Biochemist: The target is a bacterial ferrous iron transport protein A, with the sequence: MDRISIIDLKKGEQAVIVSHHGGRVFERRMSSLGLRPNAVIKKISSQLFRGPVTVQVGNSQVALGHGMARRIYVERIGNE

The binder is a nanobody, numbered sequentially along its chain, that starts as: QVQLVETGGGLVQPGGSLKLSCAASGSTVIFLNMGWYRQAPGKQRELVATMFRHGYTISEDSVKGRFTISRDNAKNTVYLQMNSLKPEDTAVYYCNALGRIRNVEKYWGQGTQVTVSS

Predicted starting complex, target first:
Amino acid sequence: MDRISIIDLKKGEQAVIVSHHGGRVFERRMSSLGLRPNAVIKKISSQLFRGPVTVQVGNSQVALGHGMARRIYVERIGNE
Amino acid sequence: QVQLVETGGGLVQPGGSLKLSCAASGSTVIFLNMGWYRQAPGKQRELVATMFRHGYTISEDSVKGRFTISRDNAKNTVYLQMNSLKPEDTAVYYCNALGRIRNVEKYWGQGTQVTVSS
């Protein structure tokens, strides 16, 4: 099984969002940022000491706090 | 060029069933997943279900137990069996696929109307 949280993605790695581990308010908040199930993301950067994680979704970059990022699960897209 | 063609939409009474099909053509693309979105009048397009090539599925909670997604990988075709249809399932249903040529991209069909009315 290749499901991991955004925290565990490596810089530059792409993935598909499969689930959120949060309530309806969290899901609405993530959806407003384009972070819905089946969205394609790319991890752009992460900061040391559990800092924000930046992902690309479409043509936008979204910074997520560590607590939010750890609640989003993805399926990795392997490099061919 | 990738082309997705949906079939199987139509008018059905509440409680009825329909099976949607979507075939992909003109492609050497490896599809990561294939599935279905729907858009009701005045609403945003939303994911209904998608299936990864390894068999893992994502589906909307409101359709779990009623809709079943399946794939024929040899034919590059995805199906949606819709049972126990309700008026709120009325929408245009769009085939969707995620594929990689150079980048991961979304591919869309033209849509097929599903109408559930008494």
């Amino acid at each position: 099984m290749d499901r991991i949280s955004i925290i565990d993605l490596k810089k530059g790695e792409q993935a598909v969002i499969v689930s959120h581990h949060g309530g309806r308010v969290f899901e609405r908040r993530m959806s407003s940022l384009g972070l819905r199930p089946n969205a394609v993301i790319k991890k752009i950067s992460s900061q040391l000491f559990r800092g924000p994680v930046t992902v690309q979704v479409g043509n936008s970059q979204v910074a997520l706090g560590h607590g939010m990022a750890r609640r989003i699960y993805v399926e990795r897209i392997g490099n061919e | 060029q990738v082309q997705l063609v949906e079939t199987g939409g139509g008018l059905v009474q509440p409680g009825g069933s329909l099976k949607l099909s979507c075939a992909a053509s003109g492609s050497t693309v490896i599809f990561l997943n294939m599935g279905w979105y729907r858009q009701a009048p005045g609403k945003q397009r939303e994911l209904v279900a998608t299936m990864f090539r390894h068999g893992y599925t994502i589906s909307e909670d409101s359709v779990k137990g009623r809709f079943t997604i399946s794939r024929d990988n040899a034919k590059n075709t995805v199906y949606l069996q819709m049972n126990s249809l309700k008026p709120e399932d009325t929408a245009v249903y769009y085939c969707n696929a995620l594929g990689r040529i150079r980048n991961v991209e979304k591919y869309w069909g033209q849509g097929t109307q599903v109408t559930v009315s008494s």

Where do they meet?

Structural biologist: On the target's strands the site takes in Gln14, Val16, Ile17, Val18, Asn38, Val40 and Glu75, and in its loops Asp2, Arg3, Pro37 and Ile77 through Glu80. All structures and outcomes here come from computation, not from experiment.

Biochemist: Each trial mutates the nanobody and is judged against the working design, the best so far. What comes of changing lysine 106 to glutamate in CDR3?

Structural biologist: Lys106 only grazes the target's Asn38 and Ala39. The mutation is expected to reduce affinity. Glutamate finds no lasting partner, and so little contact is lost that the structure leaves the cost unexplained.

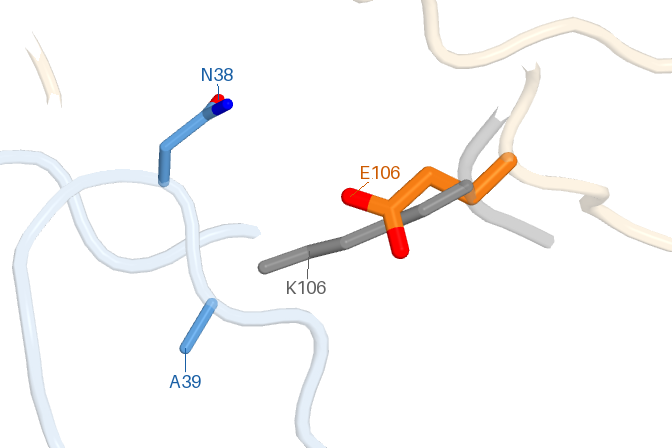
Lysine 106 to glutamate near Asn38 and Ala39, with the old side chain gray, the new one orange and target residues blue. These views use one predicted model apiece and draw its polar contacts as dashes; a bond that most other predictions lack is treated as absent in the text.

Biochemist: And leucine 98 to asparagine, also in CDR3?

Structural biologist: Leu98 rests against the target's Val16 and Val40. Affinity is expected to fall sharply, and the variant cannot be placed reliably on the target. A polar amide is probably a poor partner for two valines.

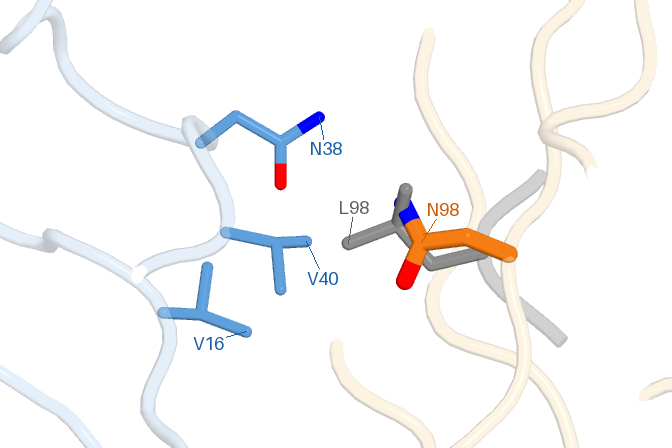
Leucine 98 to asparagine, overlaid on the earlier design's pose, with the target's Val16, Asn38 and Val40.

Biochemist: What about leucine 32 to isoleucine in CDR1?

Structural biologist: Leu32 lies against the target's Ile77. This mutation is expected to enhance affinity, and it joins the working design. Isoleucine touches the same residue, so the contacts don't explain the gain, though branching nearer the backbone may give a snugger fit.

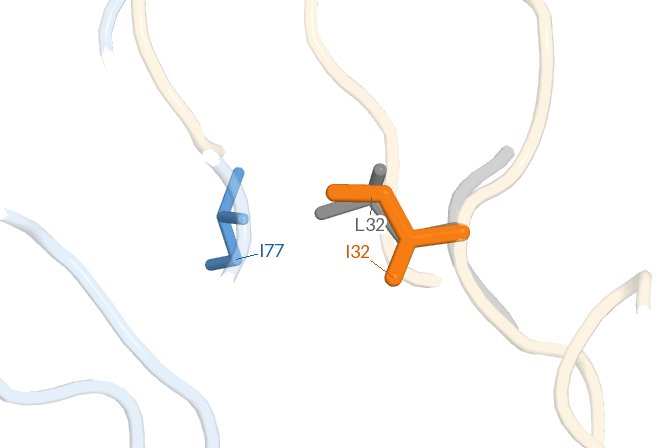
Leucine 32 to isoleucine beside the target's Ile77.

Biochemist: In CDR2, what if phenylalanine 52 goes to leucine and histidine 54 to serine?

Structural biologist: Phe52 covers the target's Val16, Val18 and Glu75, while His54 touches Met1. Together the mutations are expected to reduce affinity. Ser54 hydrogen-bonds to Glu75, but Leu52 loses both valines, and that lost hydrophobic cover may outweigh the new bond.

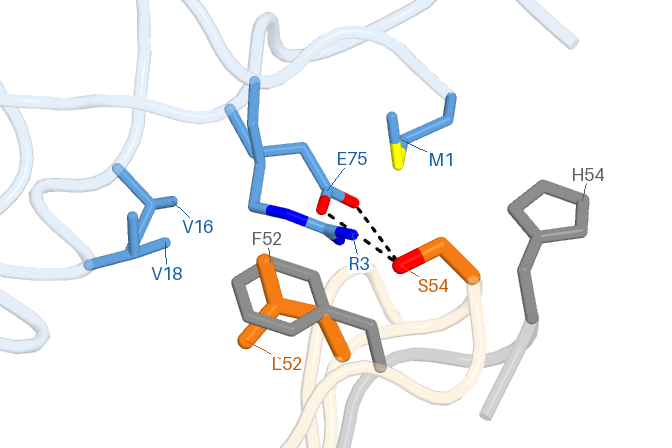
Phenylalanine 52 to leucine and histidine 54 to serine, with the target's Met1, Arg3, Val16, Val18 and Glu75.

Biochemist: Suppose histidine 54 to serine comes with asparagine 33 to threonine in CDR1.

Structural biologist: Asn33 hydrogen-bonds to the target's Asn38, and His54 again starts against Met1. The pair is expected to enhance affinity, so both enter the working design. Thr33 keeps the Asn38 bond and adds contact with Val16, plausibly because it offers both a hydroxyl and a methyl. Ser54 touches Asp2 and makes two hydrogen bonds with Glu75, one involving backbone. The nanobody's Ile32 also reaches Val16, and its Phe52 reaches Ile17. Neither mutation is tested alone, so the credit stays with the pair.

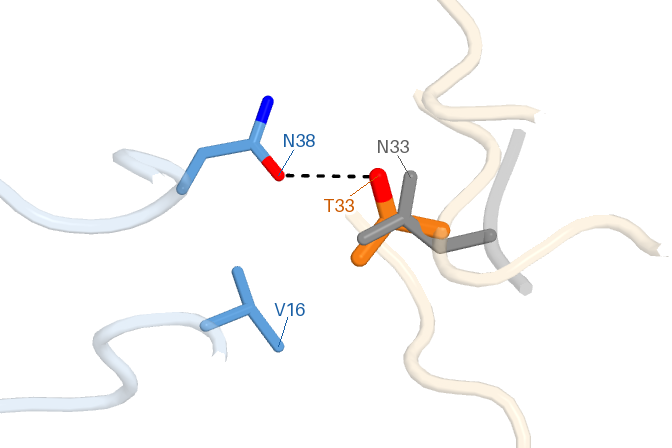
Asparagine 33 to threonine with the target's Val16 and Asn38.

Biochemist: How does leucine 98 to phenylalanine fare?

Structural biologist: Leu98 now sits against the target's Asn38 and Val40. The ring is expected to reduce affinity. It keeps both partners, but the nanobody's Ile32 loses Val16, hinting that the extra bulk disturbs the surrounding fit.

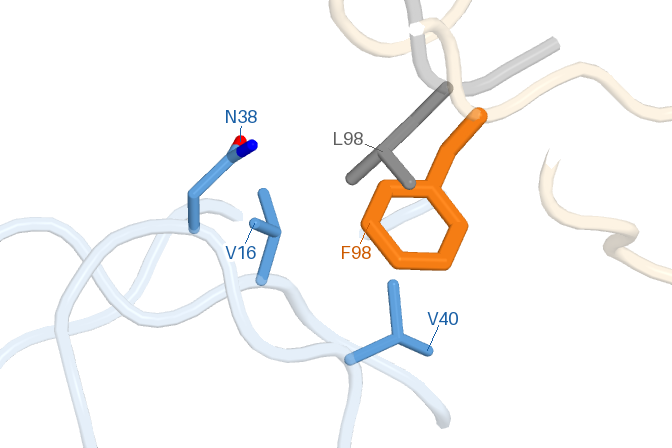
Leucine 98 to phenylalanine with the target's Val16, Asn38 and Val40.

Biochemist: What of serine 54 to threonine with tyrosine 56 to aspartate?

Structural biologist: Ser54 holds the target's Glu75 and touches Asp2, and Tyr56 leans on Arg3 and Val18. A large reduction in affinity is expected. Thr54 merely brushes Met1, with the hydrogen bonds gone, while Asp56 moves against Met1 and Glu75. Lost bonds and repulsion between two carboxylates could both contribute.

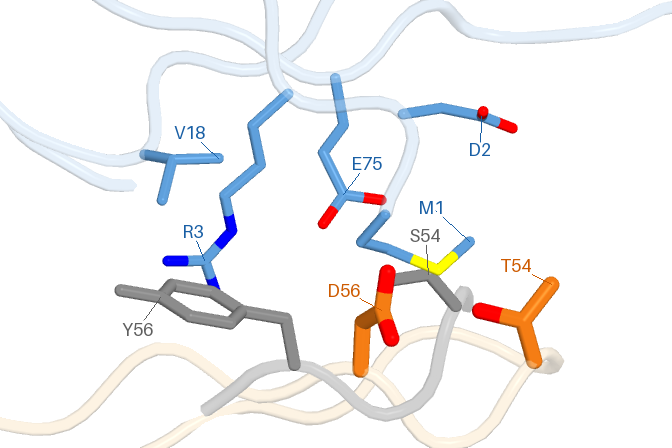
Tyrosine 56 to aspartate and serine 54 to threonine, with the target's Met1, Asp2, Arg3, Val18 and Glu75.

Biochemist: And tyrosine 56 to glutamate with isoleucine 58 to methionine?

Structural biologist: Tyr56 and Ile58 both touch the target's Val18, with Tyr56 also on Arg3 and Ile58 on Pro37. These mutations are expected to reduce affinity. Glu56 forms a salt bridge with Arg3 and Met58 keeps Pro37, but neither reaches Val18. The charge pair apparently cannot repay the lost packing.

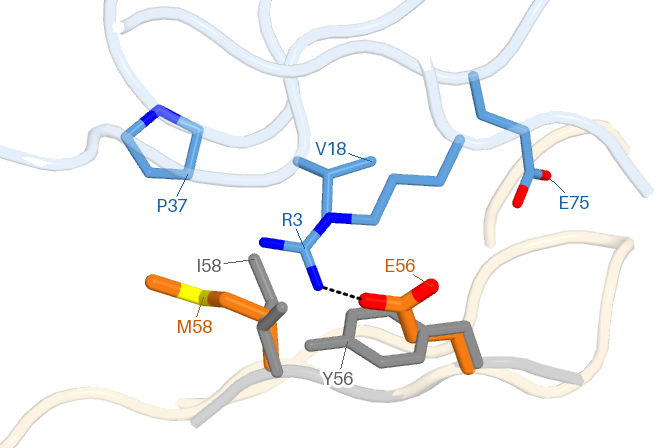
Tyrosine 56 to glutamate and isoleucine 58 to methionine, with the target's Arg3, Val18, Pro37 and Glu75.

Biochemist: Take phenylalanine 52 to leucine together with arginine 100 to leucine in CDR3.

Structural biologist: Phe52 spans the target's Val16, Ile17, Val18 and Glu75, while Arg100 hydrogen-bonds to the Gly78 backbone and touches Asn79. Affinity is expected to drop steeply. Leu52 retains only Val18 and Glu75, Leu100 shifts to Ile77, and the nanobody's Thr33 loses its bond to Asn38. Either mutation might be responsible on this evidence.

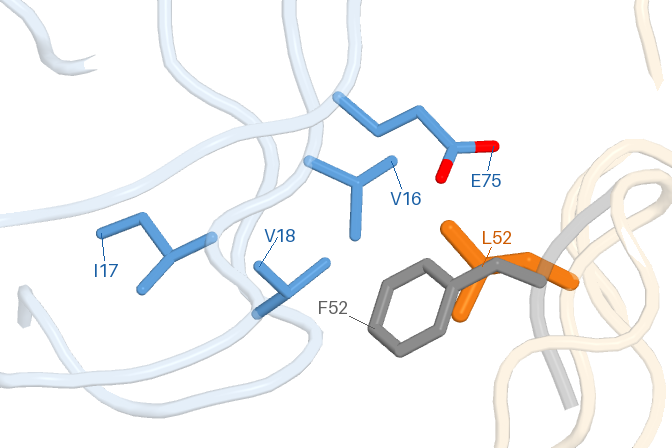
Phenylalanine 52 to leucine with the target's Val16, Ile17, Val18 and Glu75.

Biochemist: What happens with serine 54 to tryptophan and leucine 98 to threonine?

Structural biologist: Ser54 has its bonds to the target's Glu75, and Leu98 meets Asn38 and Val40. The combination is expected to reduce affinity greatly. Trp54 lies against Met1 and Glu75 without hydrogen bonding, and Thr98 hardly reaches leucine's partners. One side chain seems too large and the other too short.

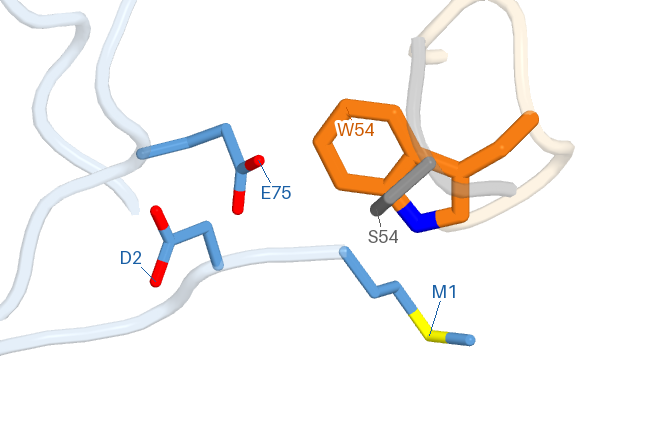
Serine 54 to tryptophan with the target's Met1, Asp2 and Glu75.

Biochemist: How about phenylalanine 52 to asparagine with serine 54 to threonine?

Structural biologist: The old residues share the target's Glu75, with Phe52 also covering Val16 through Val18 and Ser54 touching Asp2. A severe loss of affinity is expected, and no dependable binding arrangement emerges. Presumably the amide cannot replace the ring's hydrophobic surface, and threonine's extra methyl may hinder bonding to Glu75.

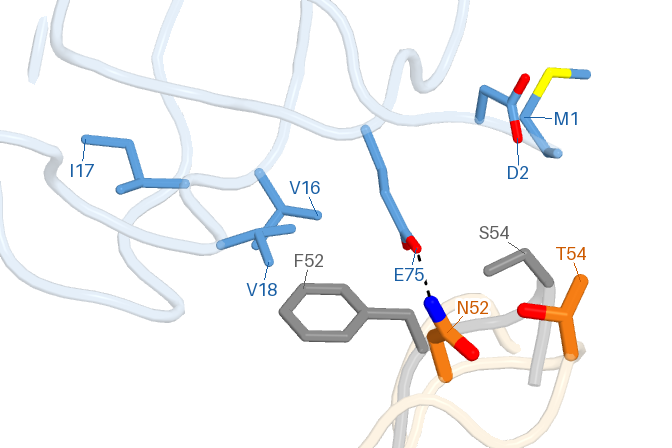
Phenylalanine 52 to asparagine and serine 54 to threonine, with the target's Met1, Asp2, Val16, Ile17, Val18 and Glu75.

Biochemist: And phenylalanine 52 to leucine with asparagine 103 to glutamate in CDR3?

Structural biologist: Phe52 covers the target's Val16 through Val18 and Glu75, whereas Asn103 has no stable contact. This pair is expected to reduce affinity substantially. Glu103 stays unengaged, Leu52 gives up Val16 and Ile17, and the nanobody's Thr33 again loses its Asn38 bond. The contacts implicate position 52, though the added charge may matter too.

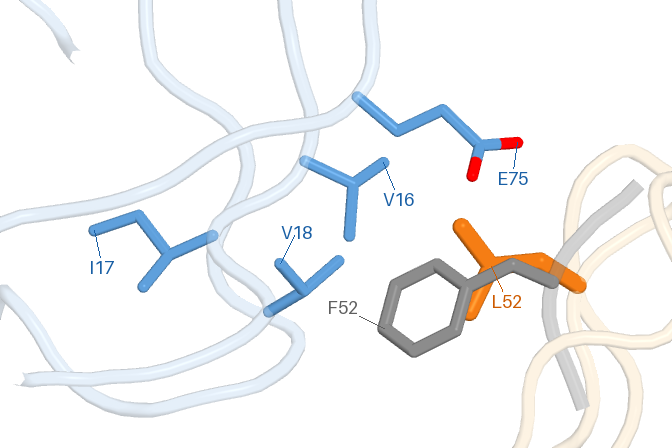
Phenylalanine 52 to leucine beside the target's Val16, Ile17, Val18 and Glu75.

Biochemist: What follows from arginine 53 to lysine with isoleucine 58 to tryptophan?

Structural biologist: Arg53 skims the target's Glu75, and Ile58 touches Val18 and Pro37. Affinity is expected to stay about the same, so the working design stands. Lys53 keeps the charge and the glancing contact. Trp58 loses Val18 but keeps Pro37, where its broad ring may compensate.

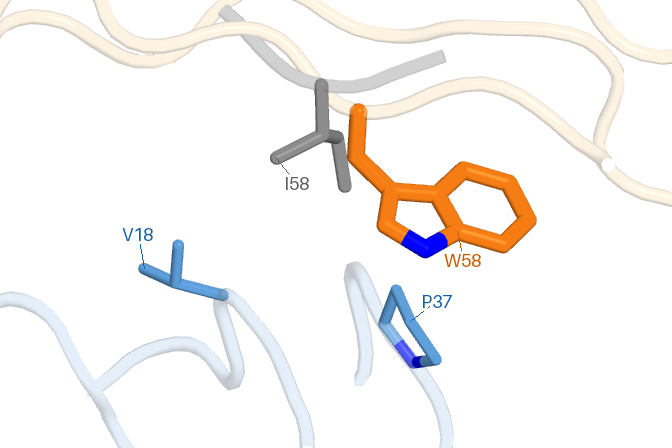
Isoleucine 58 to tryptophan with the target's Val18 and Pro37.

Biochemist: Consider tyrosine 56 to isoleucine with isoleucine 58 to leucine.

Structural biologist: Tyr56 and Ile58 share the target's Val18, and they touch Arg3 and Pro37 respectively. The mutations are expected to reduce affinity markedly. Arg3 and Pro37 stay in contact, but both new side chains miss Val18. Hydrophobicity alone seems insufficient without the right reach and shape.

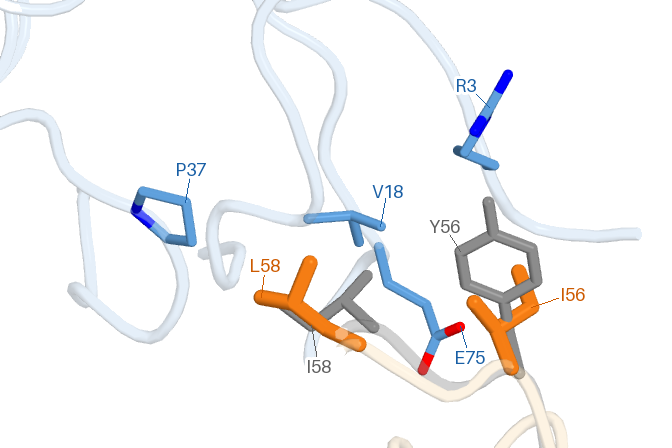
Tyrosine 56 to isoleucine and isoleucine 58 to leucine, with the target's Arg3, Val18, Pro37 and Glu75.

Biochemist: What about phenylalanine 52 to leucine with arginine 53 to serine?

Structural biologist: Phe52 lies across the target's Val16 through Val18 and Glu75, which Arg53 only brushes. Lower affinity is expected. Ser53 makes no lasting contact, and Leu52 once more lacks Val16 and Ile17. Leucine here accompanies a predicted loss with four different partner mutations, which suggests that the ring matters.

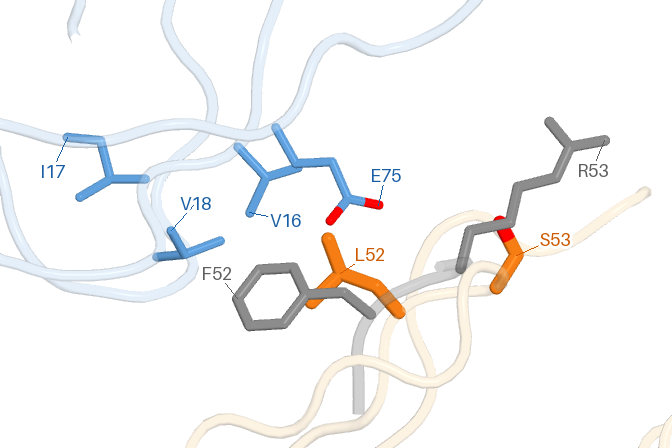
Phenylalanine 52 to leucine and arginine 53 to serine, with the target's Val16, Ile17, Val18 and Glu75.

Biochemist: And glycine 99 to leucine in CDR3?

Structural biologist: Gly99 has no steady partner on the target. The mutation is expected to leave affinity essentially unchanged and is not kept. Leucine finds no partner either, so it probably sits clear of the interface.

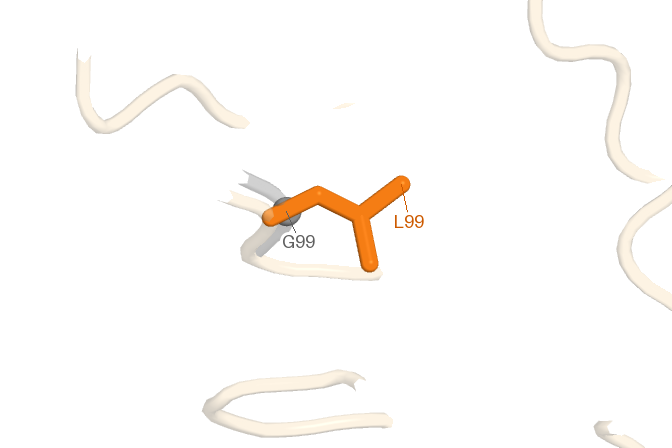
Glycine 99 to leucine, with no target residue near enough to draw.

Biochemist: What if glycine 99 to leucine comes with arginine 100 to leucine?

Structural biologist: Gly99 is unengaged, while Arg100 bonds to the target's Gly78 backbone and touches Asn79. Little change in affinity is expected, and neither mutation is adopted. Leu99 stays free, and Leu100 settles against Ile77, perhaps offsetting the lost bond. That points toward position 52 as the main problem when Leu52 and Leu100 appear together.

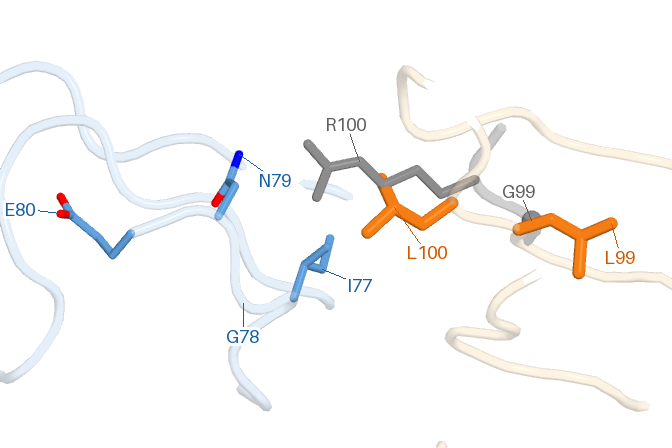
Arginine 100 to leucine and glycine 99 to leucine, with the target's Ile77, Gly78, Asn79 and Glu80.

Biochemist: How does serine 54 to glycine do?

Structural biologist: Ser54 touches the target's Asp2 and bonds twice with Glu75. Removing its side chain is expected to reduce affinity. Glycine holds no steady contact, and the nanobody's Ile32, Phe52 and Leu98 each lose a partner. Serine's hydroxyl likely anchors the loop, and glycine may also loosen it.

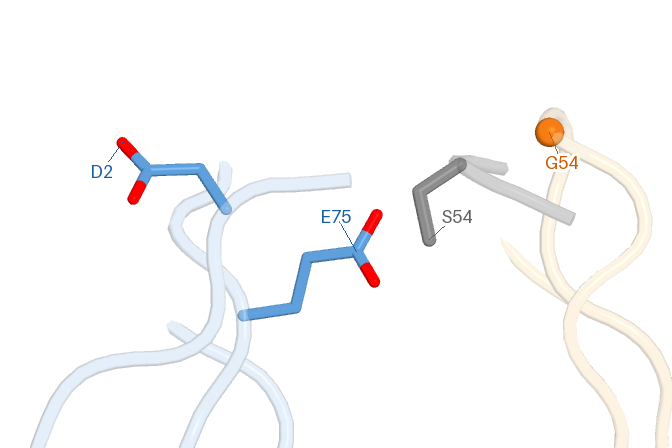
Serine 54 to glycine with the target's Asp2 and Glu75.

Biochemist: Which design comes out best overall?

Structural biologist: The one carrying leucine 32 to isoleucine, asparagine 33 to threonine and histidine 54 to serine. Its interface is modelled with confidence, and its affinity is expected to be much higher than the starting nanobody's. Its sequence is: QVQLVETGGGLVQPGGSLKLSCAASGSTVIFITMGWYRQAPGKQRELVATMFRSGYTISEDSVKGRFTISRDNAKNTVYLQMNSLKPEDTAVYYCNALGRIRNVEKYWGQGTQVTVSS

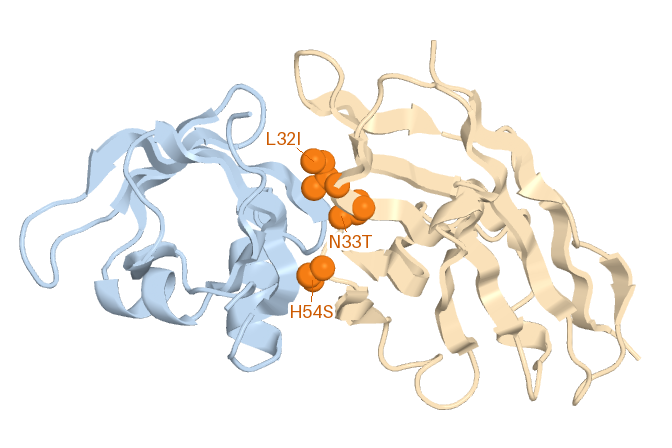
The final complex, with the target pale blue, the nanobody pale orange and the side chains that differ from the start as orange spheres.

Biochemist: So what does this target want from a binder?

Structural biologist: The predictions favor well-fitted hydrophobic cover with hydrogen bonds alongside. On the nanobody, that means the Phe52 ring over the target's Val16 through Val18, Tyr56 reaching Arg3 and Val18, Ile32 against Val16 and Ile77, and a medium-sized Leu98 against Val40. They favor a small hydroxyl at position 54 for the target's Glu75. The target's Asn38 takes hydrogen bonds from the nanobody's Thr33, Tyr37 and Asn96, though the latter two are never varied.

Nanobody positions 53, 58, 99 and 100 tolerate some substitutions without a predicted gain. The predictions disfavor a polar or bulkier residue at 98, and glycine at 54 or glutamate at 106. From paired mutations, they also argue against losing the rings at 52 and 56, enlarging position 54, or placing an acid close to the target's Glu75.